# A nanobody against the helical face of a DUF86 protein

A small, polar serine stood amid proline, leucine and valine side chains on one helix of the target, a bacterial DUF86 domain-containing protein. The designs below varied a nanobody modelled against this site. All structures and outcomes were computed, and no experiment supported the predicted interface quality.

Target sequence: MSRDDAALLDIIRAGQLILEFAQGLSREQLNSDVRTQSAILYQIAVMGEATKRLSREFREQHPEAPWDDMAGMRDIVAHQYDRIDLDIVWQVIQRNIPELLSVLVTLLPHPDP

Starting nanobody: QVQLVEYGGGSVQAGGYLRLSCVASGSISKALLMGWYRQAPGKERELVASITVNGITFYADSVKGRFTISRDNAKNTVYLQMNSLKPEDTAVYYCAALVLDRRISAYWGQGTQVTVSS

Folding the sequences together gives this model.
Amino acid sequence: MSRDDAALLDIIRAGQLILEFAQGLSREQLNSDVRTQSAILYQIAVMGEATKRLSREFREQHPEAPWDDMAGMRDIVAHQYDRIDLDIVWQVIQRNIPELLSVLVTLLPHPDP
Amino acid sequence: QVQLVEYGGGSVQAGGYLRLSCVASGSISKALLMGWYRQAPGKERELVASITVNGITFYADSVKGRFTISRDNAKNTVYLQMNSLKPEDTAVYYCAALVLDRRISAYWGQGTQVTVSS
């Protein structure tokens, strides 16, 4: 497995964990359930760090993926942790993560049938 | 393990409709994301529509307003309703599931041909 393949899998796993943690979660519960909130924020940071590990060549070969938006997700956590805008986090959960994962699926190696 | 079988493809005239189905052999409740992708001759496989376990949908710009994705966990089935079909929708359509198991795996169906004649 190449280093880029490993970083890609780390990105996808972080996105899947965010969706799993958010399953059944209301916007109000995102605010009040601090444990789940913290877990989601951590995975957003993990995703951003994994994106940083992708080679420039890999990113150039796959311009359909939103690499700049993924790097920006890291900045949300790194710069604003004690002042986090949960409406932005909610949008990330409800729109950005599903969109990202839908695009990245095509980059995974196909398992043999 | 999850196995995916697509059906419902065929030939239609422009402006027509088709409904694709993707039947899973296992429970799709373990798939956090399922989607429809398509590949036209000489082109790369592209996203058409996706749906999360929570029912959140995403659509490619080229199909917004014309296609609707849905899932029915009781029937282990994901659907793609395709309305107002255009010749440029001609492609092989693939169902995919992103499953979190010991390895992160995308499972793909065999594909079903959709042909739209002008």

Numbering ran sequentially along each chain, without an antibody scheme. The serine, target Ser102, formed hydrogen bonds with binder Ser50 and, through its backbone, with binder Tyr37. The binder's CDR3 loop reached a second target helix bearing Ile12, Arg13 and Gln16, while CDR2 lay near target Gln23 and Pro98. Each design was made from, and compared with, the parent sequence, meaning the best one so far. All substitutions were in the binder.

## The loops around the site

Leu32→Ile in CDR1 and Val99→Ile in CDR3 together gave a predicted gain. Residue 32 moved from target Glu20 to Gln16, while residue 99, which had grazed Gln16, made no lasting contact. Binder Asn54 acquired a hydrogen bond to the backbone of target Leu19 and binder Ile56 reached target Pro98, although binder Val53 left target Gln23. The altered branching may have helped the loops settle, but neither substitution was tested alone. This design became the parent sequence.

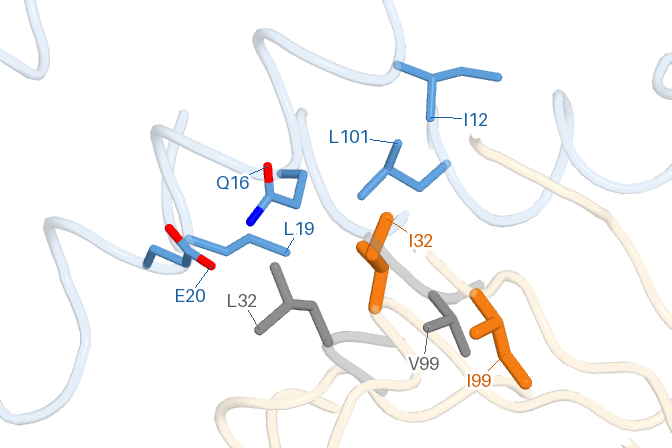
Leu32→Ile and Val99→Ile near target Gln16, Leu19 and Glu20, with old side chains in gray, new ones in orange and target residues in blue. The close-ups each come from a single predicted structure, whose polar contacts are dashed; the text follows the consensus of the predictions, so the two can differ.

Ala96→Gln, at the base of CDR3, produced a predicted loss. Glutamine pressed against target Val105, which alanine had only brushed. Some contacts formed elsewhere, but binder Asn54 lost its backbone hydrogen bond, and binder Leu33 and Ile56 left target Ser102 and Pro98, respectively. A long polar side chain beside a valine probably disturbed the fit, and the substitution was dropped.

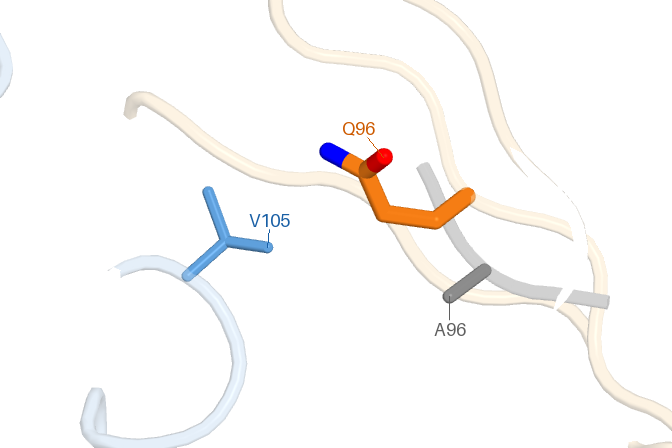
Ala96→Gln beside target Val105.

The combination of Asn54→Arg, Ile104→Ala and Ala106→Tyr was also a predicted loss, and the nanobody shifted on the target. Arg54 exchanged target Leu19 and Gln23 for Trp90 and a hydrogen bond to the Leu25 backbone. Ala104 touched target Gln16 in place of Ile12 and Arg13, and Tyr106 met target Val105 instead of Leu108. Binder Leu33 also left target Leu101 and Ser102. The new contacts apparently could not replace the old, and the parent sequence stayed.

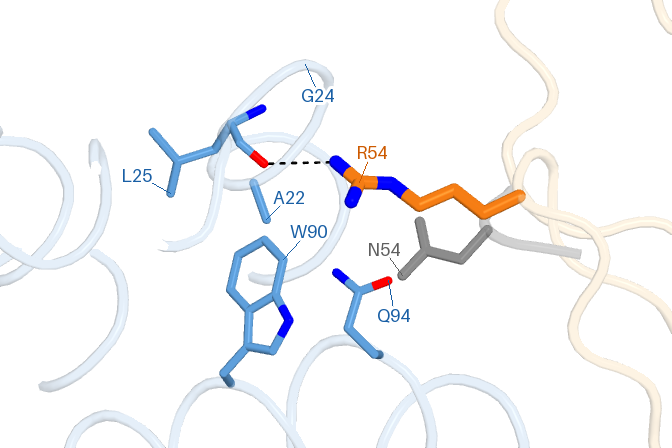
Asn54→Arg near target Leu25 and Trp90, with the old binder laid onto the new pose.

Pairing Asn54→Lys with Phe58→Leu in CDR2 led to a predicted loss, so the pair was set aside. Lysine hydrogen-bonded to target Gln23 but gave up Leu19, including the backbone bond suited to asparagine's short amide. Leu58 rested against target Glu99, as phenylalanine had. The lysine seemed the likelier cause, though this design could not separate the two.

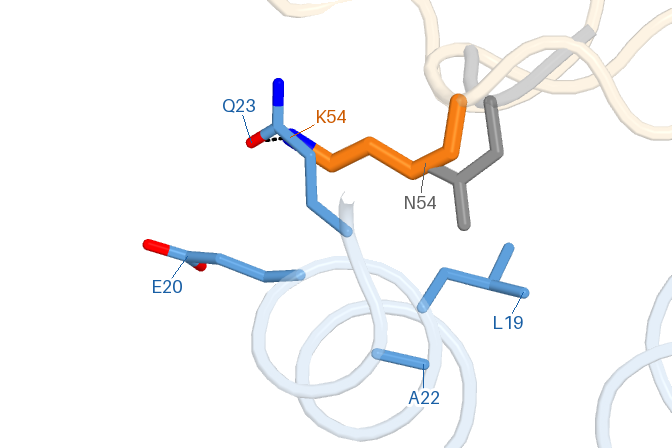
Asn54→Lys among target Leu19, Glu20, Ala22 and Gln23.

With Ser29→Phe in CDR1 and Ile56→Val in CDR2, the result was a predicted loss. Neither residue at position 29 held a contact with the target, and valine kept isoleucine's partners, target Gln94 and Pro98. The contacts did not explain the outcome, and the parent sequence was retained.

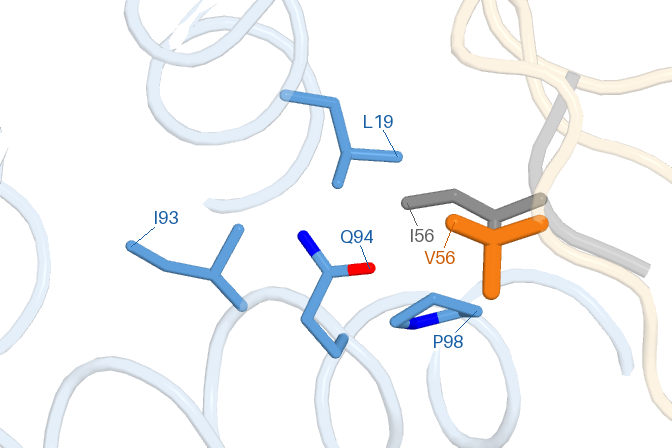
Ile56→Val near target Ile93, Gln94 and Pro98.

## The surface around target Ser102

A design carrying Leu33→Ser, Ser50→Asp and Ser105→Leu suffered a large predicted loss. It could not be placed reliably on the target, so its contacts were unknown. In the parent sequence, Leu33 had covered target Leu101 and Ser102, Ser50 had bonded to Ser102, and Ser105 had been free of the target. Removing hydrophobic cover while adding a charge nearby was a plausible cause. None of the substitutions was kept.

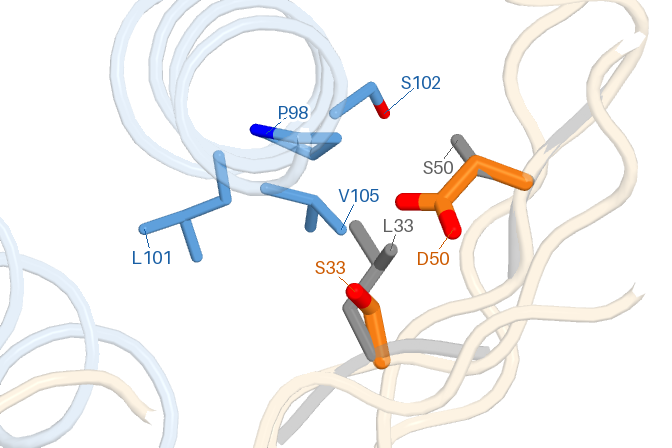
Leu33→Ser and Ser50→Asp near target Leu101 and Ser102, with the variant laid onto the earlier design's pose.

Leu33→Phe on its own gave a predicted loss. The ring kept target Leu101 and Ser102 and extended to Val105, but binder Ser50 lost its hydrogen bond and binder Trp108 lost touch with target Val105. In this background the extra hydrophobic contact apparently did not repay those costs, so leucine remained.

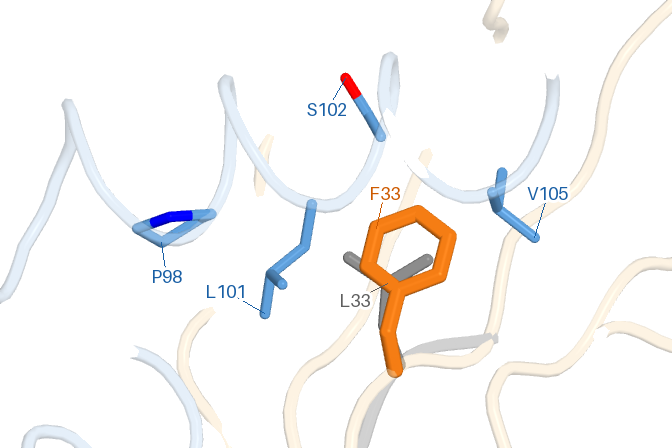
Leu33→Phe beside target Leu101, Ser102 and Val105.

When Leu33→Phe was joined by Leu98→Asp in CDR3, the predicted loss was large. Phe33 again reached target Val105. Binder Leu98 had bridged the two helices through target Ile12, Leu101 and Val105, whereas aspartate abandoned all of these and hydrogen-bonded to target Gln16. The pose shifted, and binder Asn54 lost its backbone bond. Since phenylalanine alone had cost less, the added damage probably came from placing a charge in a hydrophobic patch. The design was discarded.

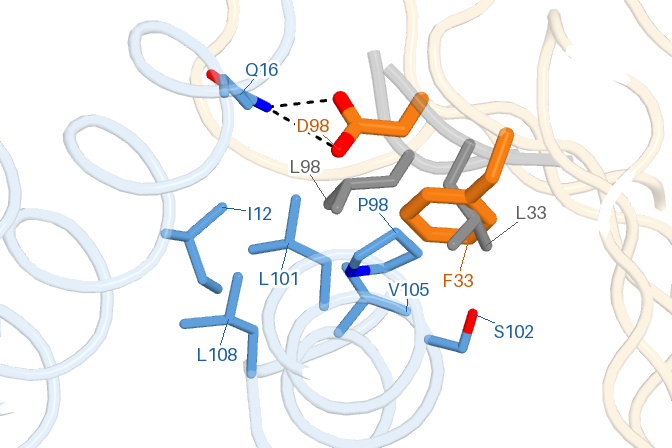
Leu33→Phe and Leu98→Asp near target Ile12, Gln16, Leu101 and Val105.

## CDR2 and its neighbors

Phe58→Leu alone brought a predicted gain and entered the parent sequence. Both side chains lay against target Glu99, so the contacts offered no clear explanation, although the smaller leucine may have fitted more easily. The result pointed to lysine as the cause of the earlier loss with Asn54→Lys and Phe58→Leu.

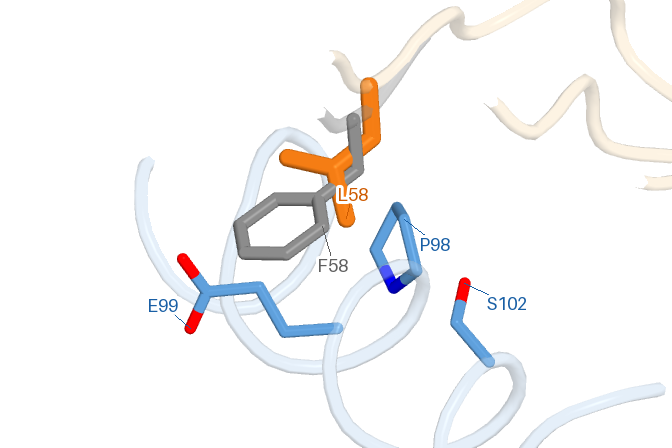
Phe58→Leu near target Pro98, Glu99 and Ser102.

A large predicted loss followed Ser50→Arg, Leu100→Gly and Ile104→Met. Arginine still bonded to target Ser102 and also touched Pro98. Gly100 made a backbone hydrogen bond to target Gln16, which leucine had only skimmed, and Met104 added Gln16 to isoleucine's partners, target Leu9, Ile12 and Arg13. However, binder Leu47 left target Ser102 and binder Asn54 lost its backbone bond. Crowding by the charged arginine or loosening of CDR3 by glycine could have been responsible, and the parent sequence stood.

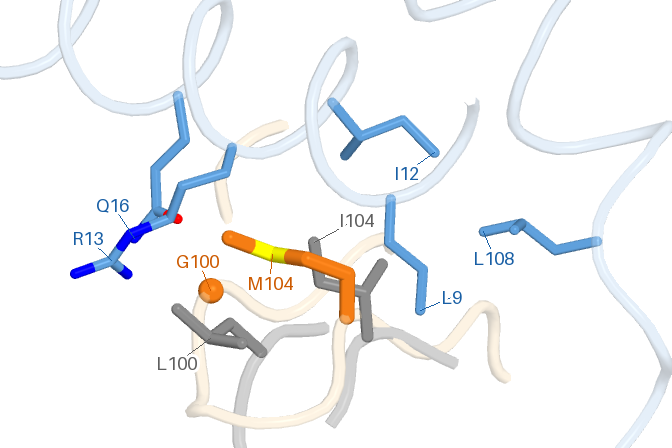
Ile104→Met and Leu100→Gly near target Leu9, Ile12, Arg13 and Gln16.

Tested by itself, Ile56→Val gave a predicted loss. Valine again retained target Gln94 and Pro98. Farther away, binder Ser105 met target Pro111, while binder Trp108 lost a hydrogen bond that the parent sequence made to target His110. Both designs containing Val56 had now fallen short, suggesting that isoleucine's extra carbon filled this spot better. Isoleucine was kept.

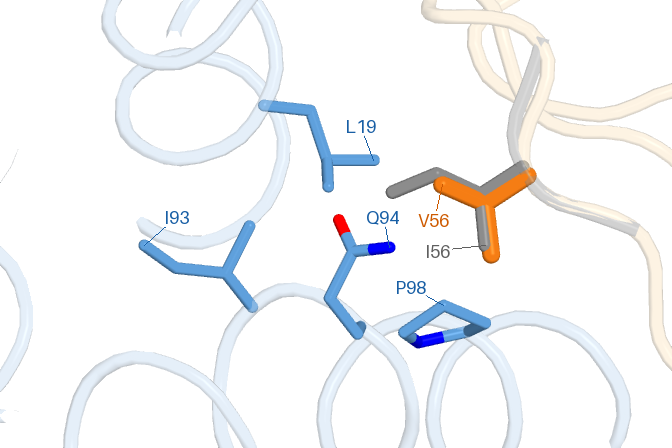
Ile56→Val beside target Leu19, Gln94 and Pro98.

Leu33→Phe with Met34→Ser left the prediction essentially unchanged. Phenylalanine again added target Val105 while binder Ser50 lost its hydrogen bond, and residue 34 had no persistent target contact in either form. The contacts did not reveal why this pair escaped the loss seen with phenylalanine alone. The parent sequence was not replaced.

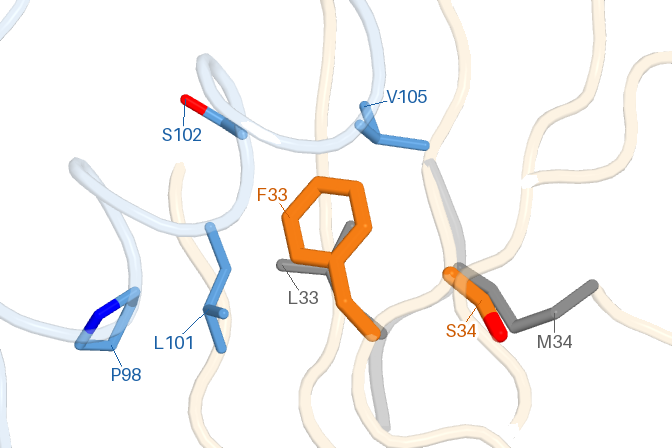
Leu33→Phe and Met34→Ser, shown with target Leu101, Ser102 and Val105.

Ile32→Val, Asn54→Tyr and Ala106→Val amounted to a predicted loss and were not adopted. Val32 kept target Gln16 but traded Leu101 for Leu19. Tyr54 leaned on target Leu19 and Gln23 without asparagine's backbone bond, and binder Val106 kept target Val105 but lost Leu108. Binder Trp108 also lost its bond to target His110. Every replacement of Asn54 had removed the Leu19 bond and accompanied a loss, though always alongside other substitutions.

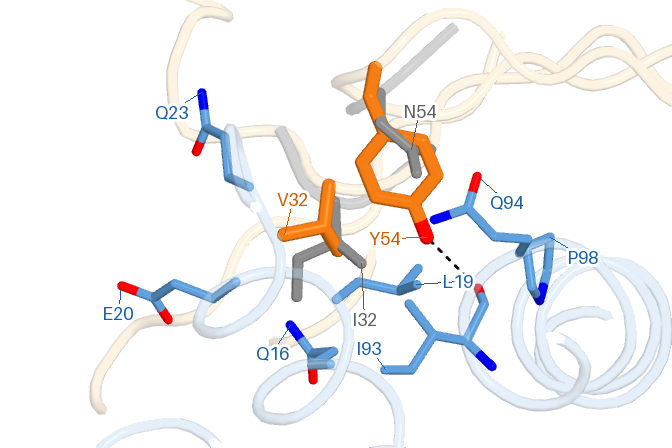
Asn54→Tyr and Ile32→Val near target Gln16, Leu19 and Gln23, with the old binder laid onto the new pose.

## CDR3 and the center of the interface

For Ser50→Glu, Ser105→Val and Tyr107→Trp, the predicted loss was large. Glutamate preserved the hydrogen bond to target Ser102 and reached Pro98. Binder Val105 and Trp107 both touched target Pro111, where their predecessors had made no stable contact. The added contacts did not account for the loss, but aspartate, arginine and glutamate at position 50 had each appeared in a large one, suggesting poor tolerance of charge there. The parent sequence held.

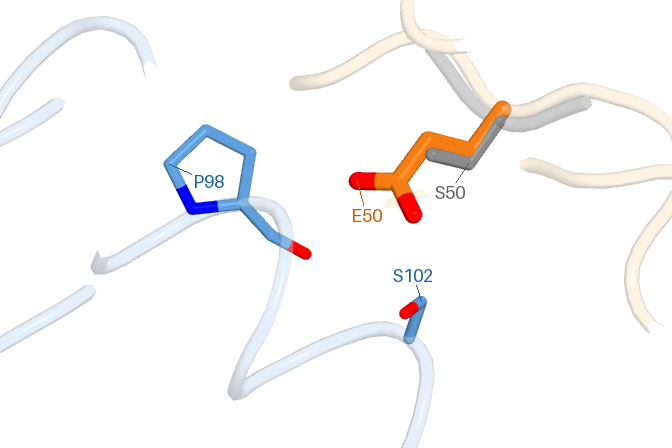
Ser50→Glu beside target Pro98 and Ser102.

Leu33→Phe, Val53→Ser and Leu100→Asp delivered a predicted gain. Where Leu100 had only grazed target Gln16, aspartate hydrogen-bonded to it and formed a salt bridge with target Arg13. Phe33 added target Val105, and Ser53 made only glancing contact with target Leu19 and Gln23, loosening valine's hold on Leu19. Binder Ser50 and Trp108 lost their hydrogen bonds. An acid facing an arginine offered the most natural explanation, although Asp100 was never tested alone. All three substitutions passed into the parent sequence.

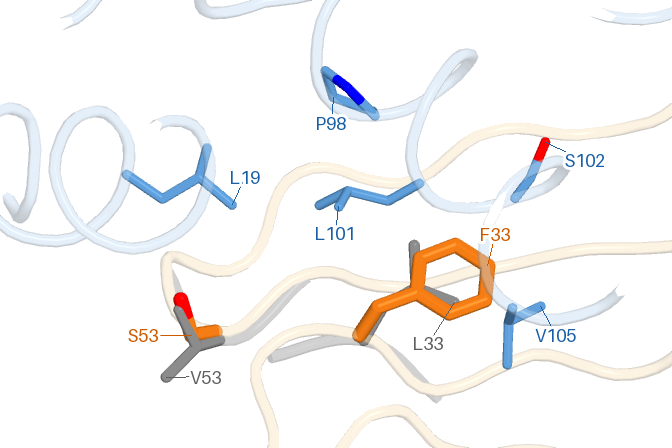
Leu33→Phe and Val53→Ser, shown with target Leu19, Leu101, Ser102 and Val105.

Leu58→Thr, Leu98→Trp and Tyr107→Asn caused a large predicted loss, with no dependable binding arrangement. In the parent sequence, Leu58 had touched target Pro98 and Glu99, Tyr107 had lain against target Pro111, and Leu98 had occupied the patch of target Ile12, Leu101 and Val105. Tryptophan may have been too bulky for that patch, but the two polar replacements could also have contributed. The design was set aside.

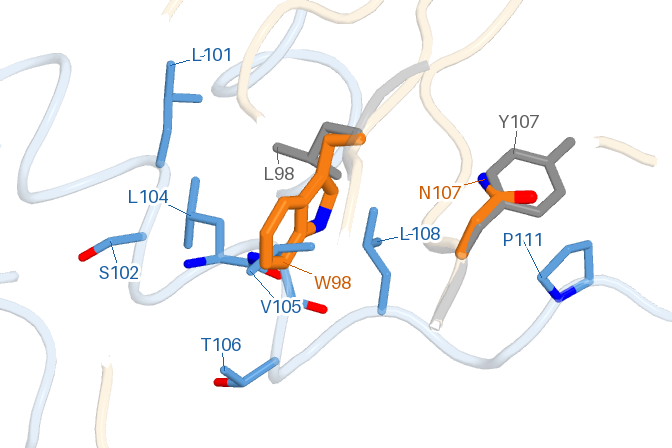
Leu98→Trp and Tyr107→Asn near target Leu101, Val105 and Pro111, with the variant laid onto the earlier design's pose.

## The assembled interface

The best design carried Leu32→Ile, Leu33→Phe, Val53→Ser, Phe58→Leu, Val99→Ile and Leu100→Asp. It represented a large predicted gain over the starting nanobody, and its interface was modelled with confidence.

Final nanobody: QVQLVEYGGGSVQAGGYLRLSCVASGSISKAIFMGWYRQAPGKERELVASITSNGITLYADSVKGRFTISRDNAKNTVYLQMNSLKPEDTAVYYCAALIDDRRISAYWGQGTQVTVSS

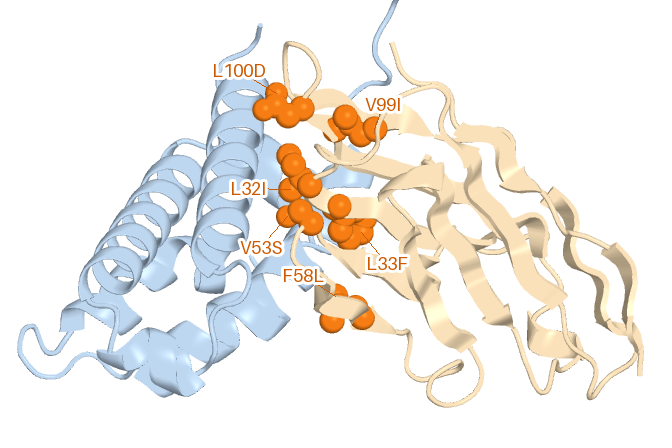
The whole final complex, with the target in pale blue, the binder in pale orange and side chains that differ from the start as orange spheres.

The predictions favored a hydrophobic center, with binder Leu98 spanning target Ile12, Leu101 and Val105, Ile32 meeting target Gln16 and Leu101, and Ile104 lying along target Leu9, Ile12 and Arg13. Position 33 was hydrophobic in every parent sequence, but phenylalanine was favored only in combination. Framework Tyr37, Leu47 and Trp108, never varied, covered the target from Ser102 to His110.

Around that center, the predictions favored short polar side chains with suitable partners: Asn54 for the backbone of target Leu19, and Asp100 for target Arg13 and Gln16. Near target Pro98, they preferred isoleucine to valine at binder position 56 and leucine to phenylalanine at 58.

They disfavored glutamine at position 96 and, on the evidence of combined substitutions, charge at 50, long or bulky residues at 54, and aspartate or tryptophan at 98. The two aspartates in CDR3 showed the general pattern, since the acid accompanied a predicted gain when it faced an arginine and a large predicted loss when it displaced a leucine from the hydrophobic center.